Engineer: The target is a Pseudomonas short-chain dehydrogenase, possibly just one domain: MGDVIALEGCQVVQPCEPQMDELTHVLLLEVLTSLVQMRDQETDALRHANLASVTSSLGSIISRHEPQEGA

The starting binder is a nanobody: QVQLVESGGGSVQAGGSLRLSCAASGQTSSIQVMGWFRQAPGKEREGVAALYPIVGITYYADSVKGRFTVSLDNAKNTVYLQMNSLKPEDTALYYCAAATRIVRYWRSPEEYDYWGQGTQVTVSA

Folding the sequences together gives this model.
Amino acid sequence: MGDVIALEGCQVVQPCEPQMDELTHVLLLEVLTSLVQMRDQETDALRHANLASVTSSLGSIISRHEPQEGA
Amino acid sequence: QVQLVESGGGSVQAGGSLRLSCAASGQTSSIQVMGWFRQAPGKEREGVAALYPIVGITYYADSVKGRFTVSLDNAKNTVYLQMNSLKPEDTALYYCAAATRIVRYWRSPEEYDYWGQGTQVTVSA
């Protein structure tokens, strides 16, 4: 066994990052959408900056783990 | 209650560039995803690119990555598809589509509720 048993079946980060299933991807997009809307309504500069940082990081994660069609 | 109108199609030689536009009107603030699709004669409609405008995330089909770019002009409610390094295989009728919910899979045409009329792109060798 070349890999440690994991939920996605692979722990090697490169190039074998786990693929995100479609439901998880939708749920994360829904969470991100809500956080962006909270950021856009936030009037305190520090809280806005914190939300901007969080939404940027989550968006990067979601973009890296696009779900793929089955083979 | 969203209307989509594509423009910018035409004929170009291989290696050339075109920019497609998709102008949205109506209740555009309700749009959660915009997609570009294409259909060549005798083939199924396939997803080319998608944009989630609220969060700013984009996706591309592998066949166009590095050559095509989606962008949004919020002031004009217009999404663009910049197509560079065009190949004869890119010849197709290109459609803009939108949904007012986060779709399960951005490449799936059945997930989109609103469609434009299509604009033809022809790439000659």

Where does it sit?

Analyst: On target helices spanning Glu22 to Gln37 and Gly59 to Ser63, and the loop from Glu66 to Glu69. CDR2 covers a largely nonpolar patch, while CDR3 faces several glutamates. Numbering is sequential along each chain. All structures and outcomes here are computed rather than measured.

Engineer: What do I102Y and R107N do?

Analyst: In CDR3, Ile102 rests against target Val26, Leu29 and Glu30, and Arg107 forms a salt bridge with target Glu66. The calculation is about neutral, so the parent sequence stays. Asn107 loses the bridge, but new hydrogen bonds may compensate, from Tyr102 to target Thr33 and Tyr105 to target Glu22.

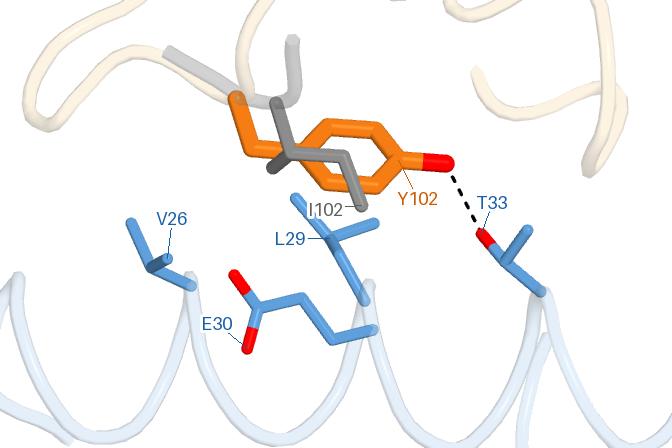
I102Y, with the old side chain gray, the new one orange, and target Val26, Leu29, Glu30 and Thr33 blue. Dashes in these pictures mark polar contacts in a single prediction; the discussion ignores those that don't recur across predictions.

Engineer: And Y105Q with S108R?

Analyst: Tyr105 lies against target Glu22 and Glu69, while Ser108 has no steady partner. The calculation favors this variant, which becomes the parent sequence. Gln105 hydrogen-bonds to the target's Pro67 backbone. Binder Arg108, Lys65 and Arg107 gain salt bridges to Glu22, Glu66 and Glu69 respectively, though Trp106 loses its hydrogen bond to target Glu66. Charge pairing probably helps, but neither mutation is isolated.

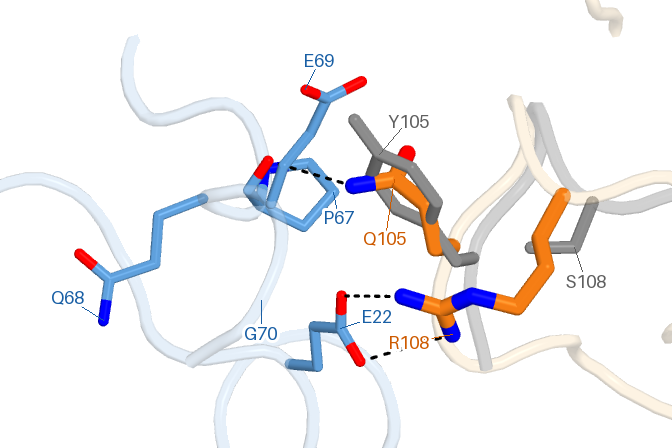
Y105Q and S108R near target Glu22, Pro67 and Glu69.

Engineer: What about R104V and Q105F?

Analyst: Arg104 touches target Val26, and Gln105 holds the target's Pro67 backbone. The pair is strongly disfavored. Phenylalanine cannot make that hydrogen bond, but without a reliable pose the cause is uncertain.

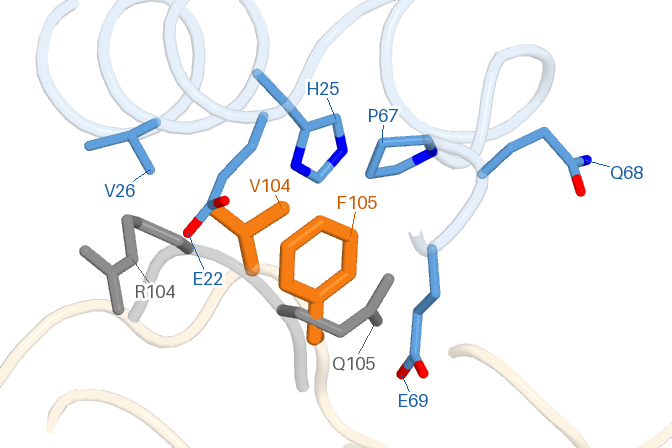
R104V and Q105F near target Glu22, Val26 and Pro67.

Engineer: How does V55T fare?

Analyst: Val55, in CDR2, sits on target Leu32 and Thr33. The outcome is essentially unchanged, and valine stays. Threonine keeps both contacts, probably because it has a similar shape, and binder Tyr59 picks up Ser63.

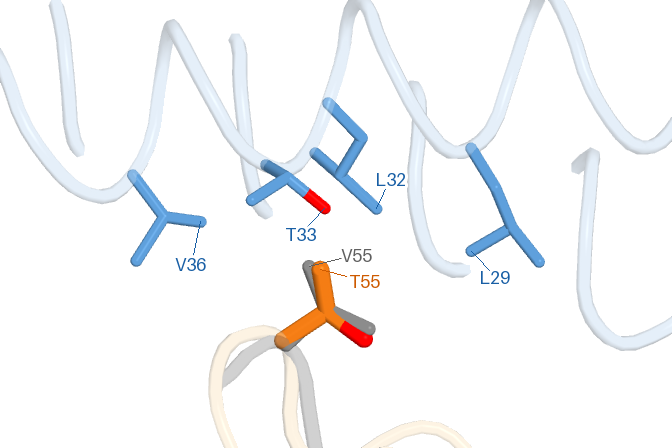
V55T beside target Leu32 and Thr33.

Engineer: What happens with W106M and R107I?

Analyst: Trp106 grazes target Glu66 and Pro67, while Arg107 pairs with target Glu66 and Glu69. This variant is disfavored. Met106 meets target Pro67 and Ile107 meets target Glu69, but those contacts apparently cannot replace the salt bridges. Binder Tyr59 also loses a hydrogen bond to the Ile62 backbone.

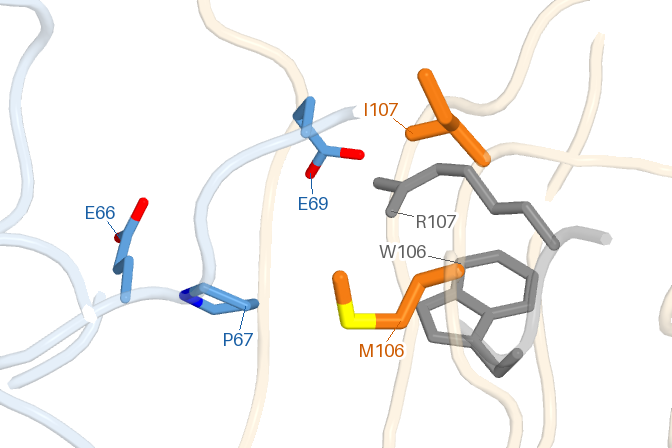
W106M and R107I with target Glu66, Pro67 and Glu69.

Engineer: And I57Y with R104V?

Analyst: Ile57, in CDR2, leans on target Ile62, and Arg104 on target Val26. The calculation heavily disfavors the combination and finds no dependable pose. Tyrosine may be too bulky here, though either mutation could be responsible.

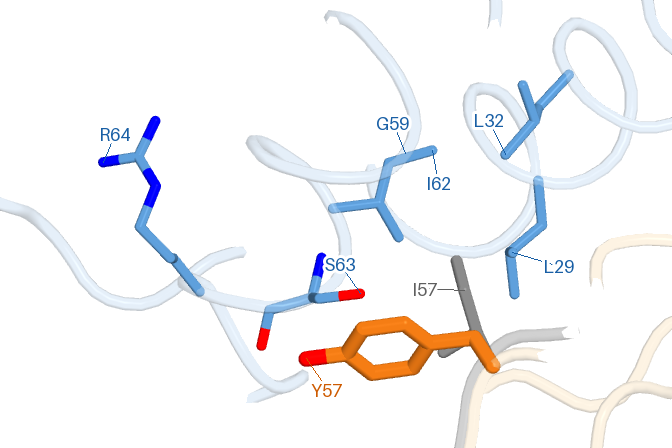
I57Y laid onto the parent's pose, near target Leu32, Ile62 and Ser63.

Engineer: What does I102L do?

Analyst: Ile102 contacts target Val26, Leu29 and Glu30. Leucine is favored and carried forward. It keeps Leu29 and Glu30 but leaves Val26, while binder Tyr59 gains Ser63 and binder Gln105 hydrogen-bonds to the Gln68 backbone. Moving the side chain's branch point may let the neighboring loops settle better.

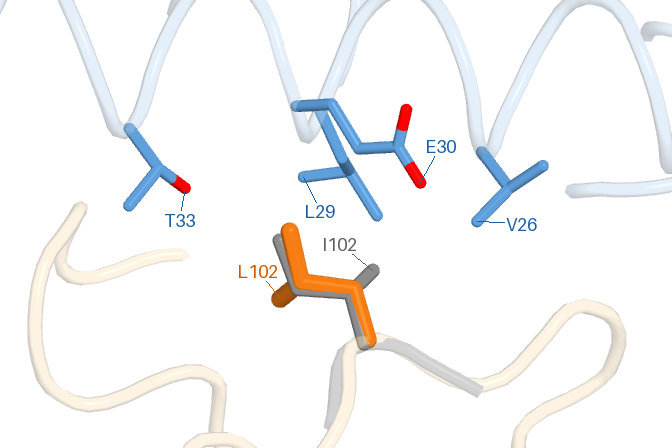
I102L with the old binder laid onto the new pose, beside target Val26, Leu29 and Glu30.

Engineer: How about V55F, R104M and Q105L together?

Analyst: Val55 touches target Leu32 and Thr33, and Arg104 target Val26. Gln105 hydrogen-bonds to the target's Glu22 and the backbone of Pro67 and Gln68. The variant is strongly disfavored, with no trustworthy pose. Crowding at 55 and lost hydrogen bonds at 105 are possible causes.

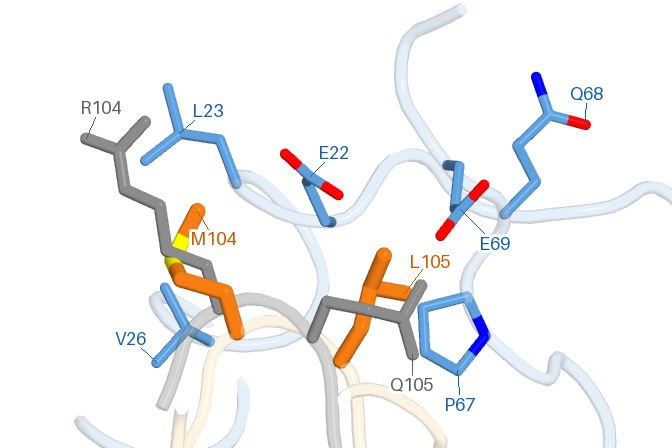
R104M and Q105L near target Glu22, Val26, Pro67 and Gln68.

Engineer: And I57V with R107H?

Analyst: Ile57 now reaches target Ile62 and Ser63, and Arg107 bridges to target Glu66 and Glu69. The calculation disfavors this pair. Val57 keeps only Ile62, and His107 hydrogen-bonds to Glu69. Binder Arg108 gains a bridge to Glu69, but binder Arg104 and Gln105 let go of Val26 and Glu22. The losses seem to outweigh the gains.

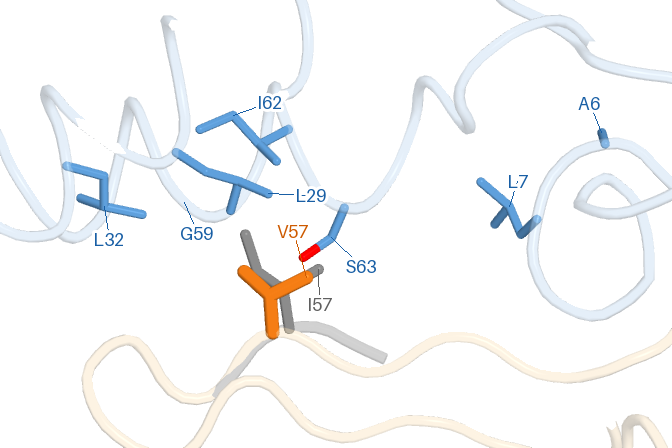
I57V near target Leu29, Ile62 and Ser63.

Engineer: What comes of Y59L, R104S and Q105Y?

Analyst: Tyr59, in CDR2, hydrogen-bonds to the target's His25 and Ile62 backbone, and touches its Ser63, Glu66 and Pro67. Arg104 meets target Val26, and Gln105 bonds to target Glu22, Pro67 and Gln68. The calculation favors the trio, making it the parent sequence.

Leu59 rests on target Glu66 and Pro67, Ser104 only brushes the helix, and the restored Tyr105 spreads across target Glu22 and Pro67 through Glu69. Binder Arg108 gains a bridge to Glu69 as binder Arg107 loses its bridge to Glu66. Broad packing may make up for the lost hydrogen bonds, but no single mutation can take the credit.

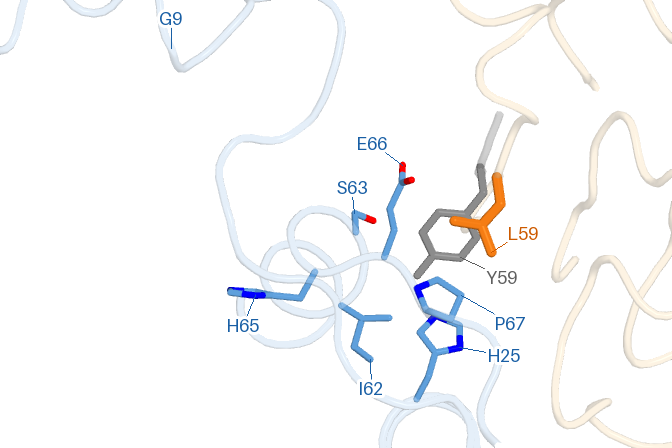
Y59L among target His25, Ile62, Glu66 and Pro67.

Engineer: What about Q32L and I57Y?

Analyst: Gln32, in CDR1, skims target Thr33, and Ile57 sits on target Ile62. This variant is sharply disfavored and cannot be placed reliably. Both Tyr57 variants behave this way, suggesting crowding, although neither isolates it.

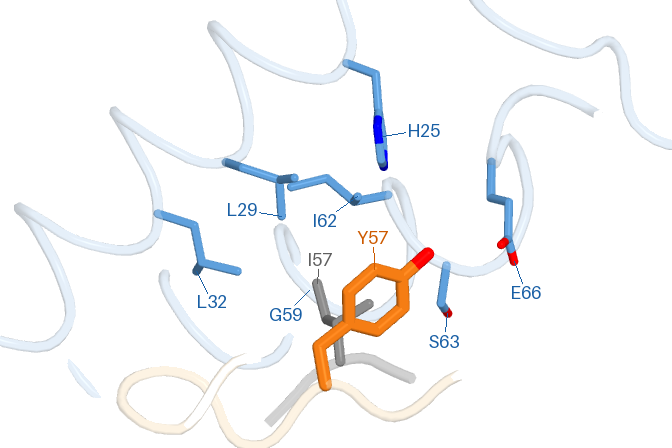
I57Y near target Leu29, Leu32 and Ile62.

Engineer: And S104V with Y105F?

Analyst: Ser104 lightly touches target Glu22 and Val26, while Tyr105 spans target Glu22 and Pro67 through Glu69. The calculation strongly disfavors them. Val104 makes fuller contact with Glu22 and Val26, but Phe105 loses Gln68, and binder Arg108 loses its Glu22 bridge. Removing both hydroxyls may suit this acidic surface poorly.

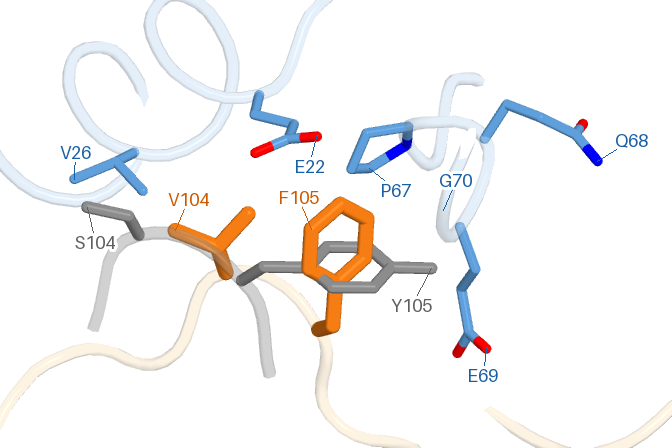
S104V and Y105F with target Glu22, Val26 and Gln68.

Engineer: What does I57L do alone?

Analyst: Ile57 rests on target Ile62. The mutation is disfavored by a wide margin. Leu57 moves to target Ser63 and the pose shifts. Binder Trp106 and Arg107 gain polar contacts with Glu66, but binder Leu59, Lys65 and Tyr105 lose their holds on Pro67, Glu66 and Gln68 respectively. Isoleucine's exact shape appears to position the nanobody.

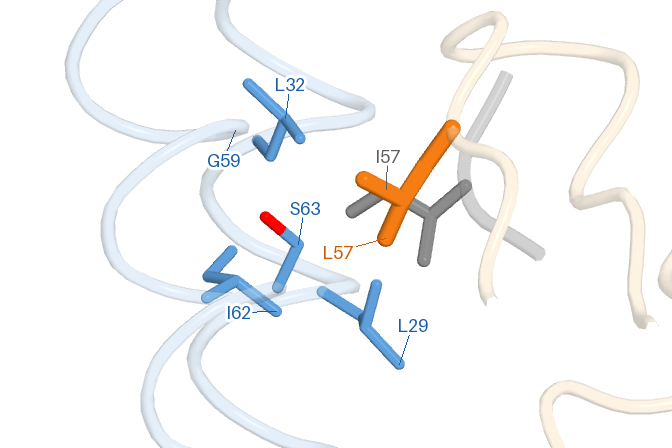
I57L beside target Ile62 and Ser63.

Engineer: And E110S?

Analyst: Glu110, in CDR3, has no lasting contact with the target. The calculation disfavors serine. It makes no steady contact either, yet the pose shifts. The contacts don't explain this, though glutamate may support the loop's shape.

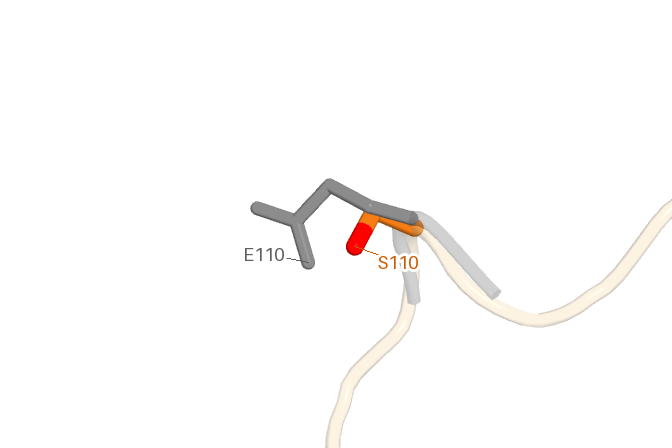
E110S, with no target residue close enough to draw.

Engineer: How do I57L and W106F fare together?

Analyst: Ile57 meets target Ile62, and Trp106 just reaches target Pro67. The pair is heavily disfavored. In a shifted pose, Leu57 touches target Ser63 and Phe106 target Glu66, while binder Leu59 leaves Glu66 and Pro67. Given its effect alone, I57L probably accounts for much of this.

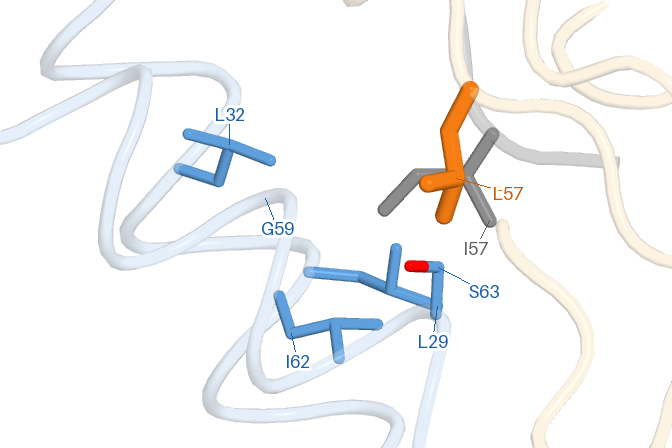
I57L near target Gly59, Ile62 and Ser63.

Engineer: What about W106F with E110S?

Analyst: Trp106 grazes target Pro67, and Glu110 lacks a steady target partner. The calculation strongly disfavors this variant. Phe106 only skims target Glu66, the pose moves, and binder Tyr105 loses Gln68. Two disturbances to CDR3 may be adding up.

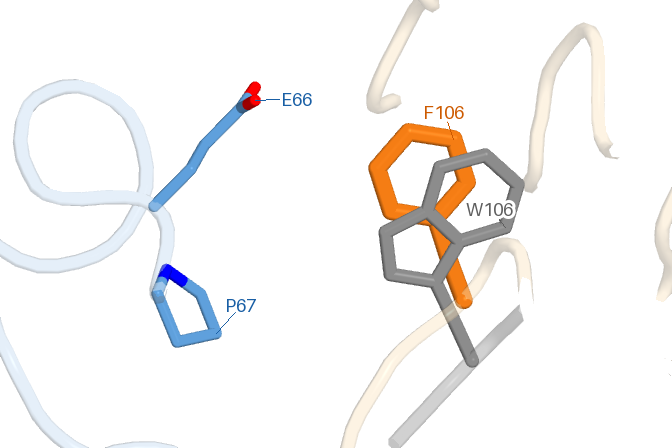
W106F beside target Glu66 and Pro67.

Engineer: And I57L with T100G?

Analyst: Ile57 contacts target Ile62, whereas Thr100, in CDR3, has no stable target contact. This combination is strongly disfavored. Leu57 again slides to target Ser63 as the pose shifts. Despite some new contacts, binder Lys65 and Arg108 lose their bridges to Glu66 and Glu69. The resemblance to I57L alone leaves glycine's role unclear.

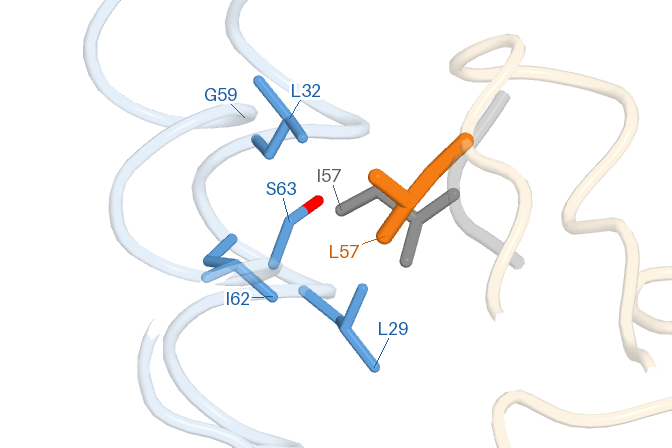
I57L with target Leu32, Ile62 and Ser63.

Engineer: What does W106F do by itself?

Analyst: Trp106 makes only glancing contact with target Pro67. Phenylalanine is disfavored by the calculation. It keeps that light touch, but the pose shifts, so the larger ring may help shape CDR3.

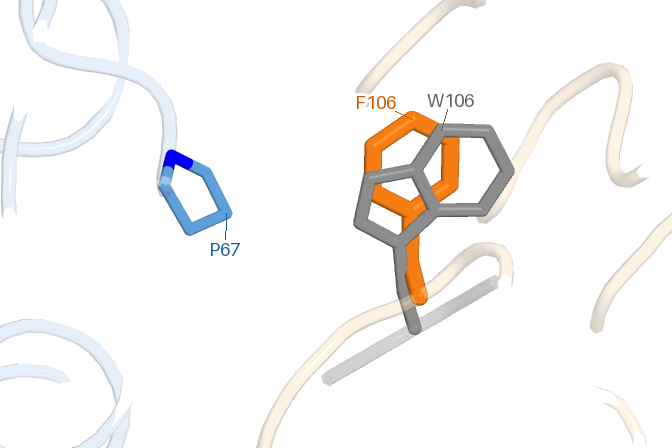
W106F beside target Pro67.

Engineer: Which design comes out best overall?

Analyst: The one carrying Y59L, I102L, R104S and S108R, with position 105 back at tyrosine. It is strongly favored over the start, and its predicted interface is moderately confident.

Its sequence is: QVQLVESGGGSVQAGGSLRLSCAASGQTSSIQVMGWFRQAPGKEREGVAALYPIVGITLYADSVKGRFTVSLDNAKNTVYLQMNSLKPEDTALYYCAAATRLVSYWRRPEEYDYWGQGTQVTVSA

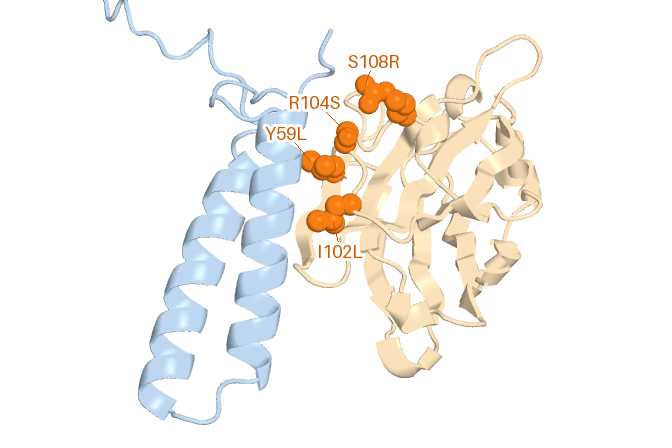
The final complex, with the target pale blue, the binder pale orange, and side chains that differ from the start as orange spheres.

Engineer: So what does this target want from a binder?

Analyst: The predictions favor closely fitted nonpolar side chains on the helices. Binder Tyr52, Ile54, Val55 and Leu102 cover the target from Leu29 to Thr33, with threonine tolerated at 55, and Ile57 sits on target Ile62. Along the target's loop, they favor binder Leu59 and Tyr105, accompanied by a small, polar Ser104. They also favor positive charges facing the glutamates, with Lys65 at target Glu66 and Arg108 at target Glu22 and Glu69.

They disfavor leucine at binder position 57, and the combinations that put tyrosine or valine there or make 104 and 105 both nonpolar. Binder Trp106 and Glu110 are best kept, since replacing either shifts the predicted pose even though they make little or no contact with the target.